Engineer: This site on an Acetobacteraceae ArsR family transcriptional regulator mixes greasy side chains with charges of both signs. How does a nanobody satisfy both kinds of chemistry?

The target is: MSSAVRRALLEDRRWFVLDAIAQMADRRLNADIILMILRNMGRPAGVDDIREDLEHLEREGCVTLERMNVSPGRSLWVATLTAEGLQVRDNTREVPGVALRRPL

The starting nanobody is: QLQLQESGPGLVKPSETLSLTCTVSGGSVSSIFSSWGWIRQPPGKGLEWIGDIYYDGFTIYNPSLENRVTISVDTSKNQFSLKLSSVTAADTAVYYCARDRFTISGVPLDYVRGQGTLVTVSS

This is the structural model for those sequences.
Amino acid sequence: MSSAVRRALLEDRRWFVLDAIAQMADRRLNADIILMILRNMGRPAGVDDIREDLEHLEREGCVTLERMNVSPGRSLWVATLTAEGLQVRDNTREVPGVALRRPL
Amino acid sequence: QLQLQESGPGLVKPSETLSLTCTVSGGSVSSIFSSWGWIRQPPGKGLEWIGDIYYDGFTIYNPSLENRVTISVDTSKNQFSLKLSSVTAADTAVYYCARDRFTISGVPLDYVRGQGTLVTVSS
């Protein structure tokens, strides 16, 4: 698989991360559920992949992240979509590393 | 009231598979917005998260252990289980099962843990 194809698949996955969060009424969603949604769409990813995507989206201002301790030894990340992140999901704003998709 | 009870062998030989079961009473392993997990505490060390399984069978594992860990659910017995393969002395620990409960967005609400069971890996 070429590097261009890998980058395109990665950027597409990150758009779907934004889309998953945008579906929630409060525009918040934890990383485990984001991963579950991606898996159910036939997009395999691991915990490290989703955390890396969320960190990238945070750096680009698309989400804010809360890293919460849910039980001893376990951290869970909760993402909240920003106004800028919604614009990227809606294809009215462009950031590096996220695909341009038209909403359906 | 929800209660969790760990069970399984307290002694496991090196290179074999550690196998534990958590029996759930006062609630259902099929409960949505819950995850069912395993954590452990090696002697003199902090707690280490092993992994969780959600109601639909989706699993999340600690990356440091994921190549050796399987968590599964038996809804007919209202139990979930841990298998940890290829154990060494480093896997000696007190093992706890736990339930985390969440909102629909996945924001943590509460946490319940079992009493724990010591598993020793020794020849």

Analyst: All structures and binding changes here are computed, not measured. Numbering runs sequentially along each chain, without an antibody scheme, and edits are always to the binder.

Engineer: In CDR2, D52 forms a salt bridge with target R74. Does D52→Q improve recognition?

Analyst: No, predicted recognition is about the same, so the start remains our reference, the best design so far. Glutamine only grazes target D32 and R74, while binder D100 gains a hydrogen bond to target S71. The bridge seems dispensable.

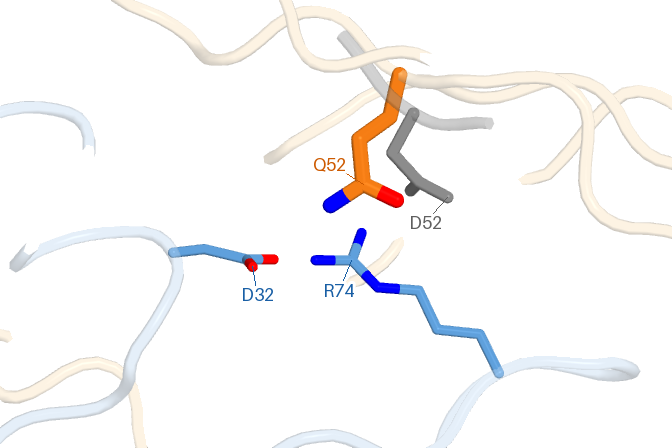
D52→Q beside target D32 and R74, with the old side chain gray, the new one orange and target residues blue. Here and below, any dashes link polar atoms that lie close in one sampled model; the discussion ignores those that don't recur across predictions.

Engineer: D56 in CDR2 rests against target M36. Claim: D56→N and the reference bind about equally. True or false?

Analyst: False; the variant is predicted to bind far better and becomes the reference. Asparagine hardly reaches M36, so contacts don't explain it. Removing a charge beside a greasy side chain may help.

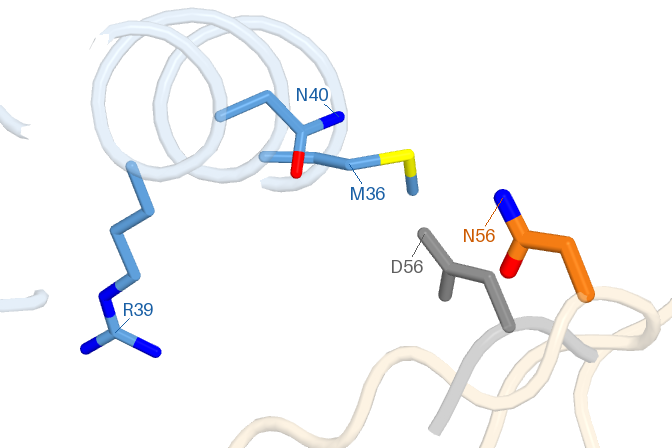
D56→N with target M36, R39 and N40.

Engineer: CDR2's I60 touches target D32, L35 and V47, and CDR3's Y111 touches target S71 and P72. Tell me whether I60→M + Y111→N affects binding.

Analyst: It seems to: modelled binding weakens. Methionine misses L35, asparagine has no lasting contact, and the binder shifts, losing polar links to target R74 and N30 despite new contacts elsewhere. Either edit could be responsible.

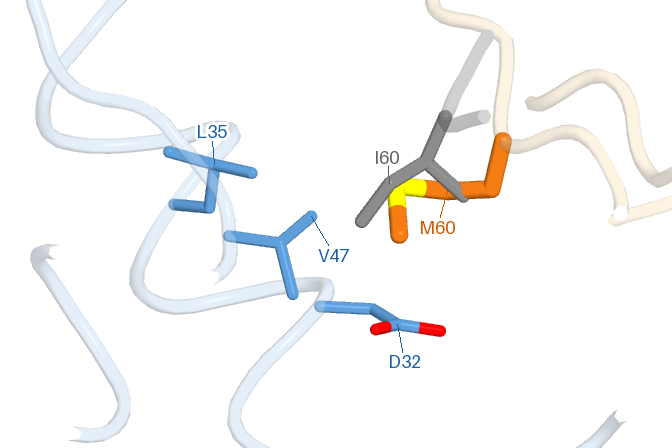
I60→M with target D32, L35 and V47.

Engineer: CDR2's F58 lies on target helix residues L35, M36 and R39, and CDR3's F102 on target L76. How does binding shift, if at all, with F58→L + F102→S?

Analyst: Sharply downward in the prediction, with no reliable placement of the binder. Losing two aromatic rings probably costs nonpolar coverage, but their shares can't be separated.

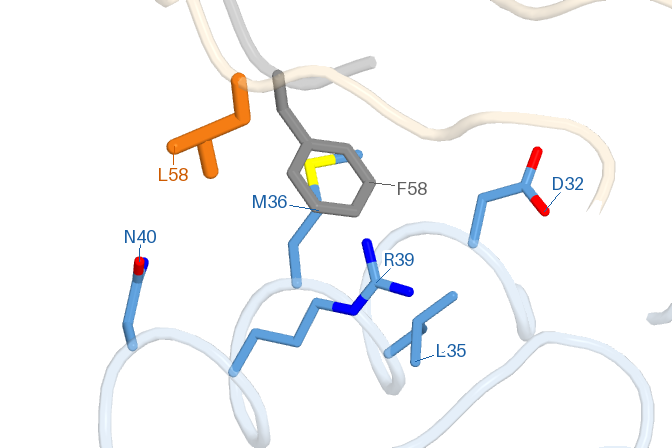
F58→L with target L35, M36 and R39.

Engineer: CDR2's Y54 hydrogen-bonds to target D32 and R74 and leans on M36, which binder N56 grazes. Should I expect Y54→F + N56→D to leave binding intact or change it?

Analyst: Expect a large change for the worse, with no dependable pose. The edits remove tyrosine's hydroxyl and restore the less favored aspartate, so this round doesn't isolate the hydroxyl's value.

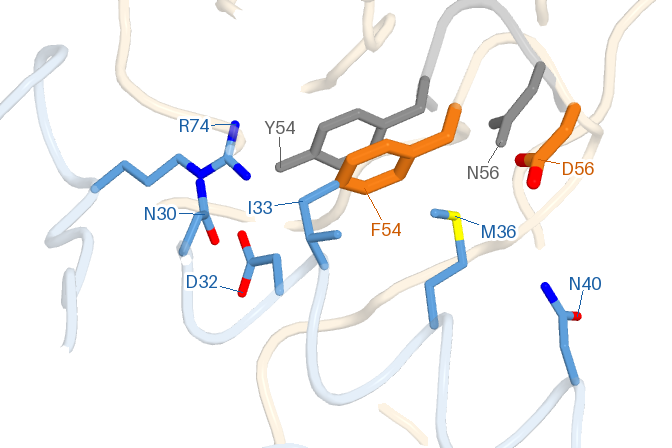
Y54→F + N56→D with target D32, M36 and R74.

Engineer: Y54→Q + Y111→F replaces that same tyrosine and the one against target S71 and P72. Does this variant bind less well than the reference?

Analyst: Yes, far less well by prediction, and its position is again uncertain. Phenylalanine preserves the ring at 111, so I suspect position 54, though the pair can't establish that.

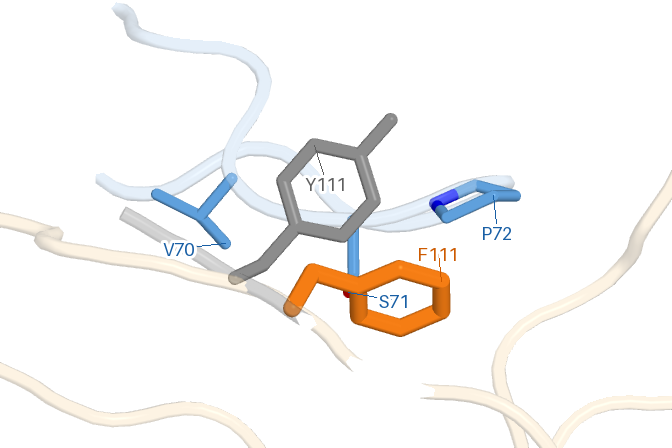
Y111→F with target V70, S71 and P72.

Engineer: Binder D52 pairs with target R74, and CDR3's V107 touches target R28. Does D52→Y + V107→Y confer better recognition?

Analyst: No, computed recognition worsens. Each tyrosine still meets the corresponding arginine, but the salt bridge is gone. Since glutamine was tolerated at 52, added bulk at either position is a likelier cause.

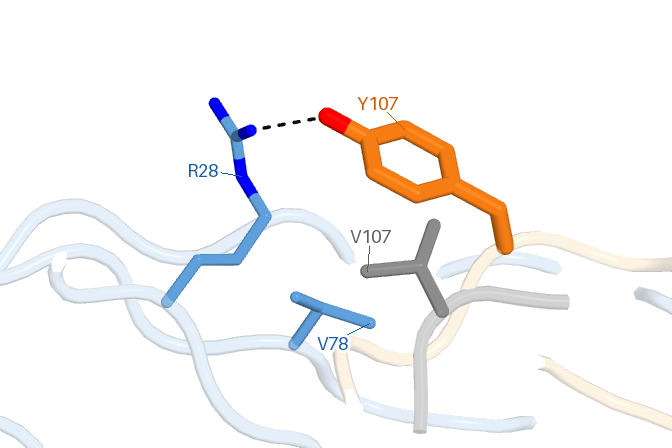
V107→Y with target R28 and V78.

Engineer: CDR3's D100 touches target V70, hydrogen-bonds to S71 and bridges to R74; binder Y54 bonds to target D32 and R74. True or false: Y54→L + D100→S binds about as well as the reference?

Analyst: False; it is predicted to bind worse. Leucine just brushes target I33, and serine finds no stable partner. Losing both sets of polar contacts plausibly accounts for it.

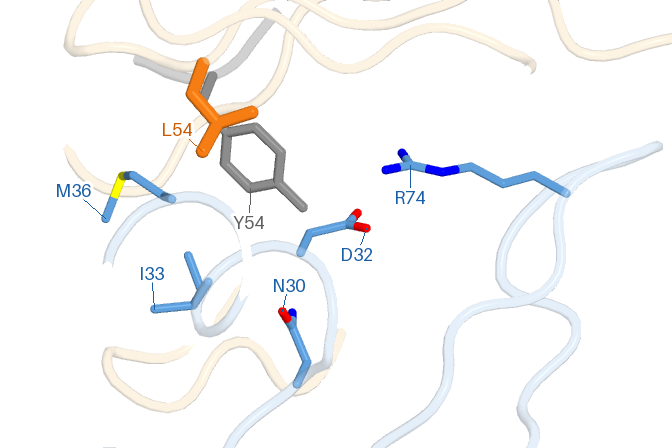
Y54→L with target D32, I33 and R74.

Engineer: Binder N56 skims target M36, while D100 holds target V70, S71 and R74. Tell me whether N56→F + D100→H affects binding.

Analyst: It seems to: predicted binding improves, and both edits enter the reference. Phenylalanine settles against M36, a reasonable nonpolar match. Histidine keeps V70 and a hydrogen bond to S71 without the salt bridge, and binder Y54 lets go of M36 and R74. This round alone can't credit either edit.

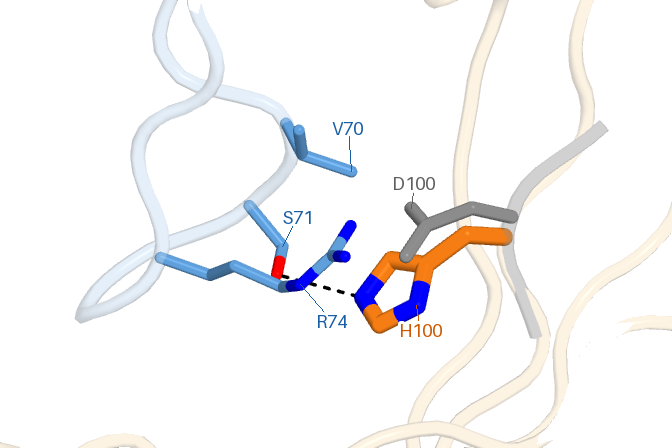
D100→H with target V70, S71 and R74.

Engineer: Binder Y54 now touches and hydrogen-bonds to target D32. Can you tell me how binding shifts, if at all, with Y54→K?

Analyst: It shifts far downward in the model. Lysine forms a salt bridge with D32 but sits near target R74, and binder S105 loses two bonds to the target backbone. Repulsion between the positive charges may outweigh the new pairing.

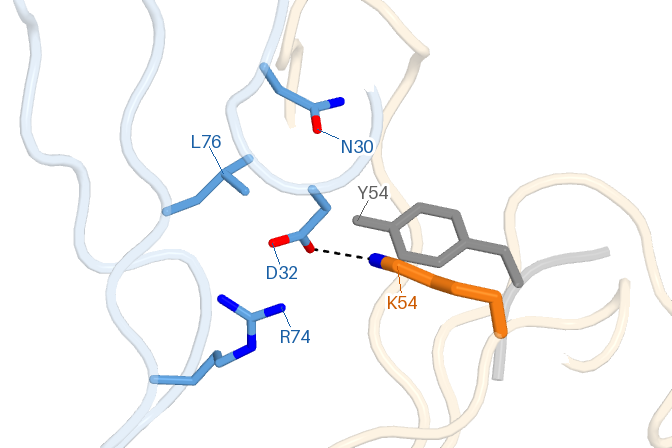
Y54→K with target N30, D32 and R74.

Engineer: Neither I32 in CDR1 nor R101 in CDR3 contacts the target consistently. Should I expect I32→R + R101→E to leave binding intact or change it?

Analyst: Expect a change for the better; this becomes the reference. Neither new residue makes steady contact either, so contacts don't explain the predicted gain. Loop shape or longer-range electrostatics might.

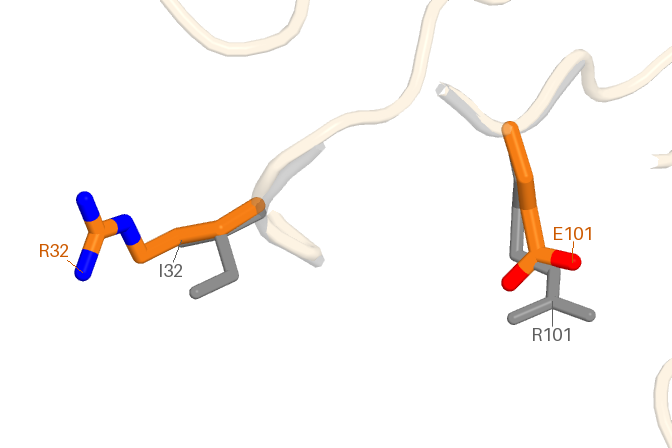
I32→R + R101→E, with no target residue close enough to draw.

Engineer: Binder F58 now covers target L35 and M36. Does F58→V bind less well than the reference?

Analyst: Yes, less well, as modelled. Valine keeps M36 but loses L35, and binder I60 parts from target V47. A small side chain apparently can't span this helical patch, and new hydrogen bonds elsewhere don't compensate.

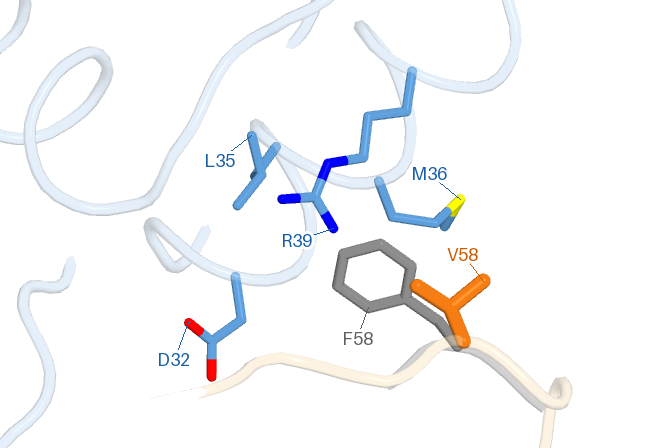
F58→V with target L35, M36 and R39.

Engineer: In CDR3, H100 meets target V70 and S71, and P108 nestles against target M68 and V70. Does H100→F + P108→K improve recognition?

Analyst: No, predicted recognition worsens greatly. Phenylalanine touches target V70 and R74 but has no bond to S71, and lysine lacks a steady partner. Binder S105 and G106 lose their bonds to target N30, although I104 gains one. Replacing rigid proline may rearrange the loop, but neither edit is isolated.

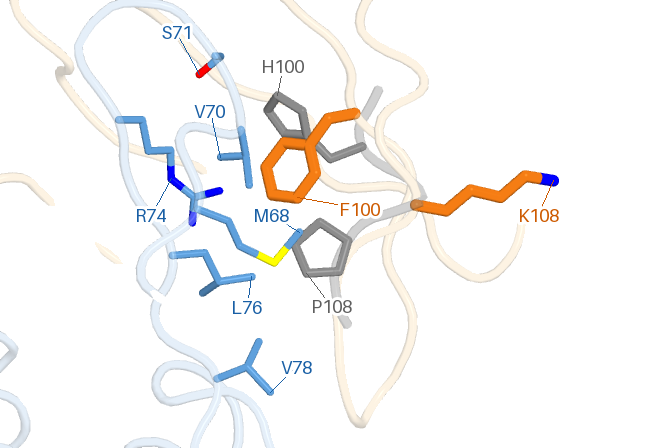
H100→F + P108→K with target M68, V70, S71 and R74.

Engineer: Back to binder Y54 and its bond to target D32. Claim: Y54→N and the reference bind about equally. True or false?

Analyst: False; computed binding is far worse. Asparagine loses D32 and only skims target M36, and the binder's contacts with target V47 disappear. Polarity seems insufficient without tyrosine's reach and ring.

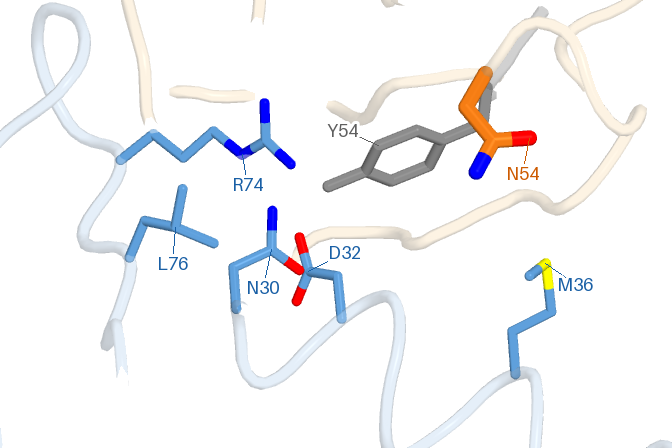
Y54→N with target D32, M36 and R74.

Engineer: Binder H100 rests on target V70 and hydrogen-bonds to S71. Tell me whether H100→Y affects binding.

Analyst: It doesn't appear to in the prediction, so the reference keeps histidine. Tyrosine retains both interactions and reaches target R74, while a few neighboring contacts are lost. Either ring seems to fit, perhaps because both can hydrogen-bond.

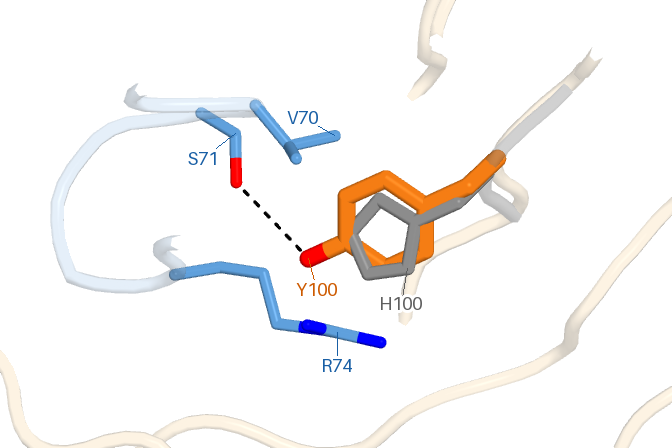
H100→Y with target V70, S71 and R74.

Engineer: Binder F56 lies against target M36. Which way, if any, does binding shift with F56→N?

Analyst: Downward, by prediction. Asparagine makes only glancing contact with M36. This isolates a benefit from phenylalanine and suggests an order beside that methionine: nonpolar ring first, then neutral amide, then acid.

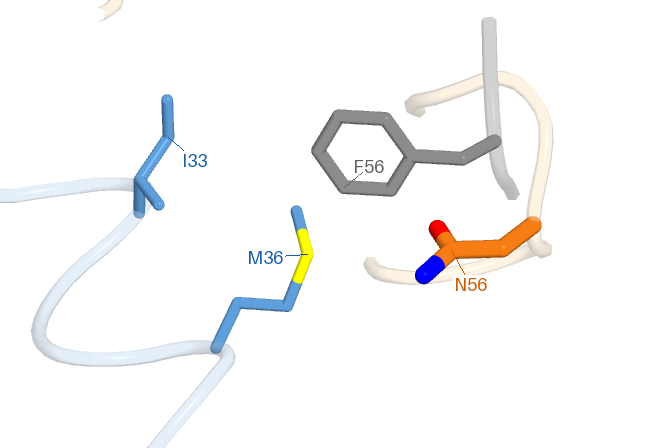
F56→N with target I33 and M36.

Engineer: CDR3's S105 hydrogen-bonds to target D26 and the backbone of R28, and pairs backbone to backbone with N30. Should I expect S105→W to preserve binding or change it?

Analyst: Expect a change for the worse. Tryptophan leans on D26 but makes none of those bonds. Small serine probably lets the loop approach the target strand in a way that a bulky ring can't.

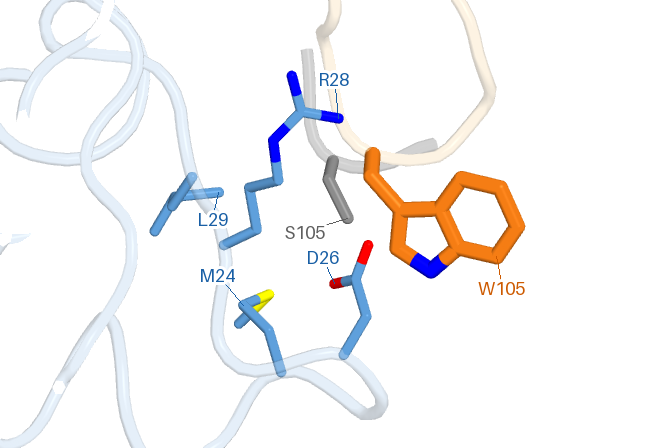
S105→W with target M24, D26, R28 and L29.

Engineer: Which design ranks best overall?

Analyst: The one carrying I32→R + D56→F + D100→H + R101→E relative to the start. It is predicted to bind far better, with a confidently modelled interface.

Its sequence is: QLQLQESGPGLVKPSETLSLTCTVSGGSVSSRFSSWGWIRQPPGKGLEWIGDIYYFGFTIYNPSLENRVTISVDTSKNQFSLKLSSVTAADTAVYYCARHEFTISGVPLDYVRGQGTLVTVSS

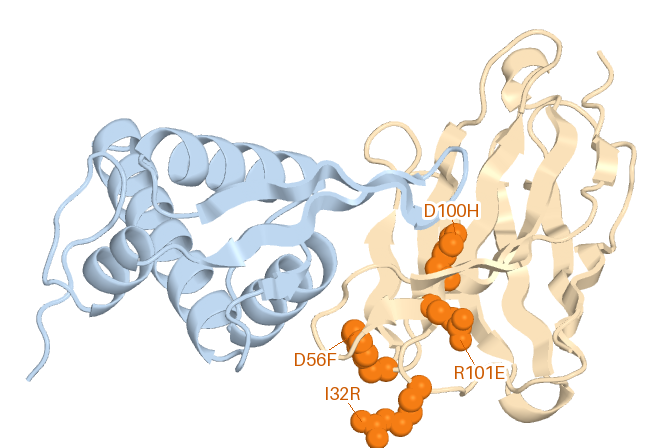
The whole final complex, with the target pale blue, the binder pale orange and side chains that differ from the start as orange spheres.

Engineer: So what does this target want from a binder?

Analyst: Against the target's helices, the predictions favor an aromatic CDR2: Y54 bonding to target D32, F56 on M36, and F58 across L35 and M36, with binder I60 reaching target V47. Along the strands, they favor small, polar S105 bonding to target D26, R28 and N30, and histidine or tyrosine at 100 for target V70 and S71. Binder F102, P108 and Y111 look worth keeping, and R32 with E101 helps without steady contact, though all that evidence comes from paired edits.

Neither salt bridge to target R74 appears individually essential. The predictions disfavor an acid at binder position 56, a small side chain at 58, bulk at 105, and replacing Y54, whether with a short amide or with a positive charge beside target R74.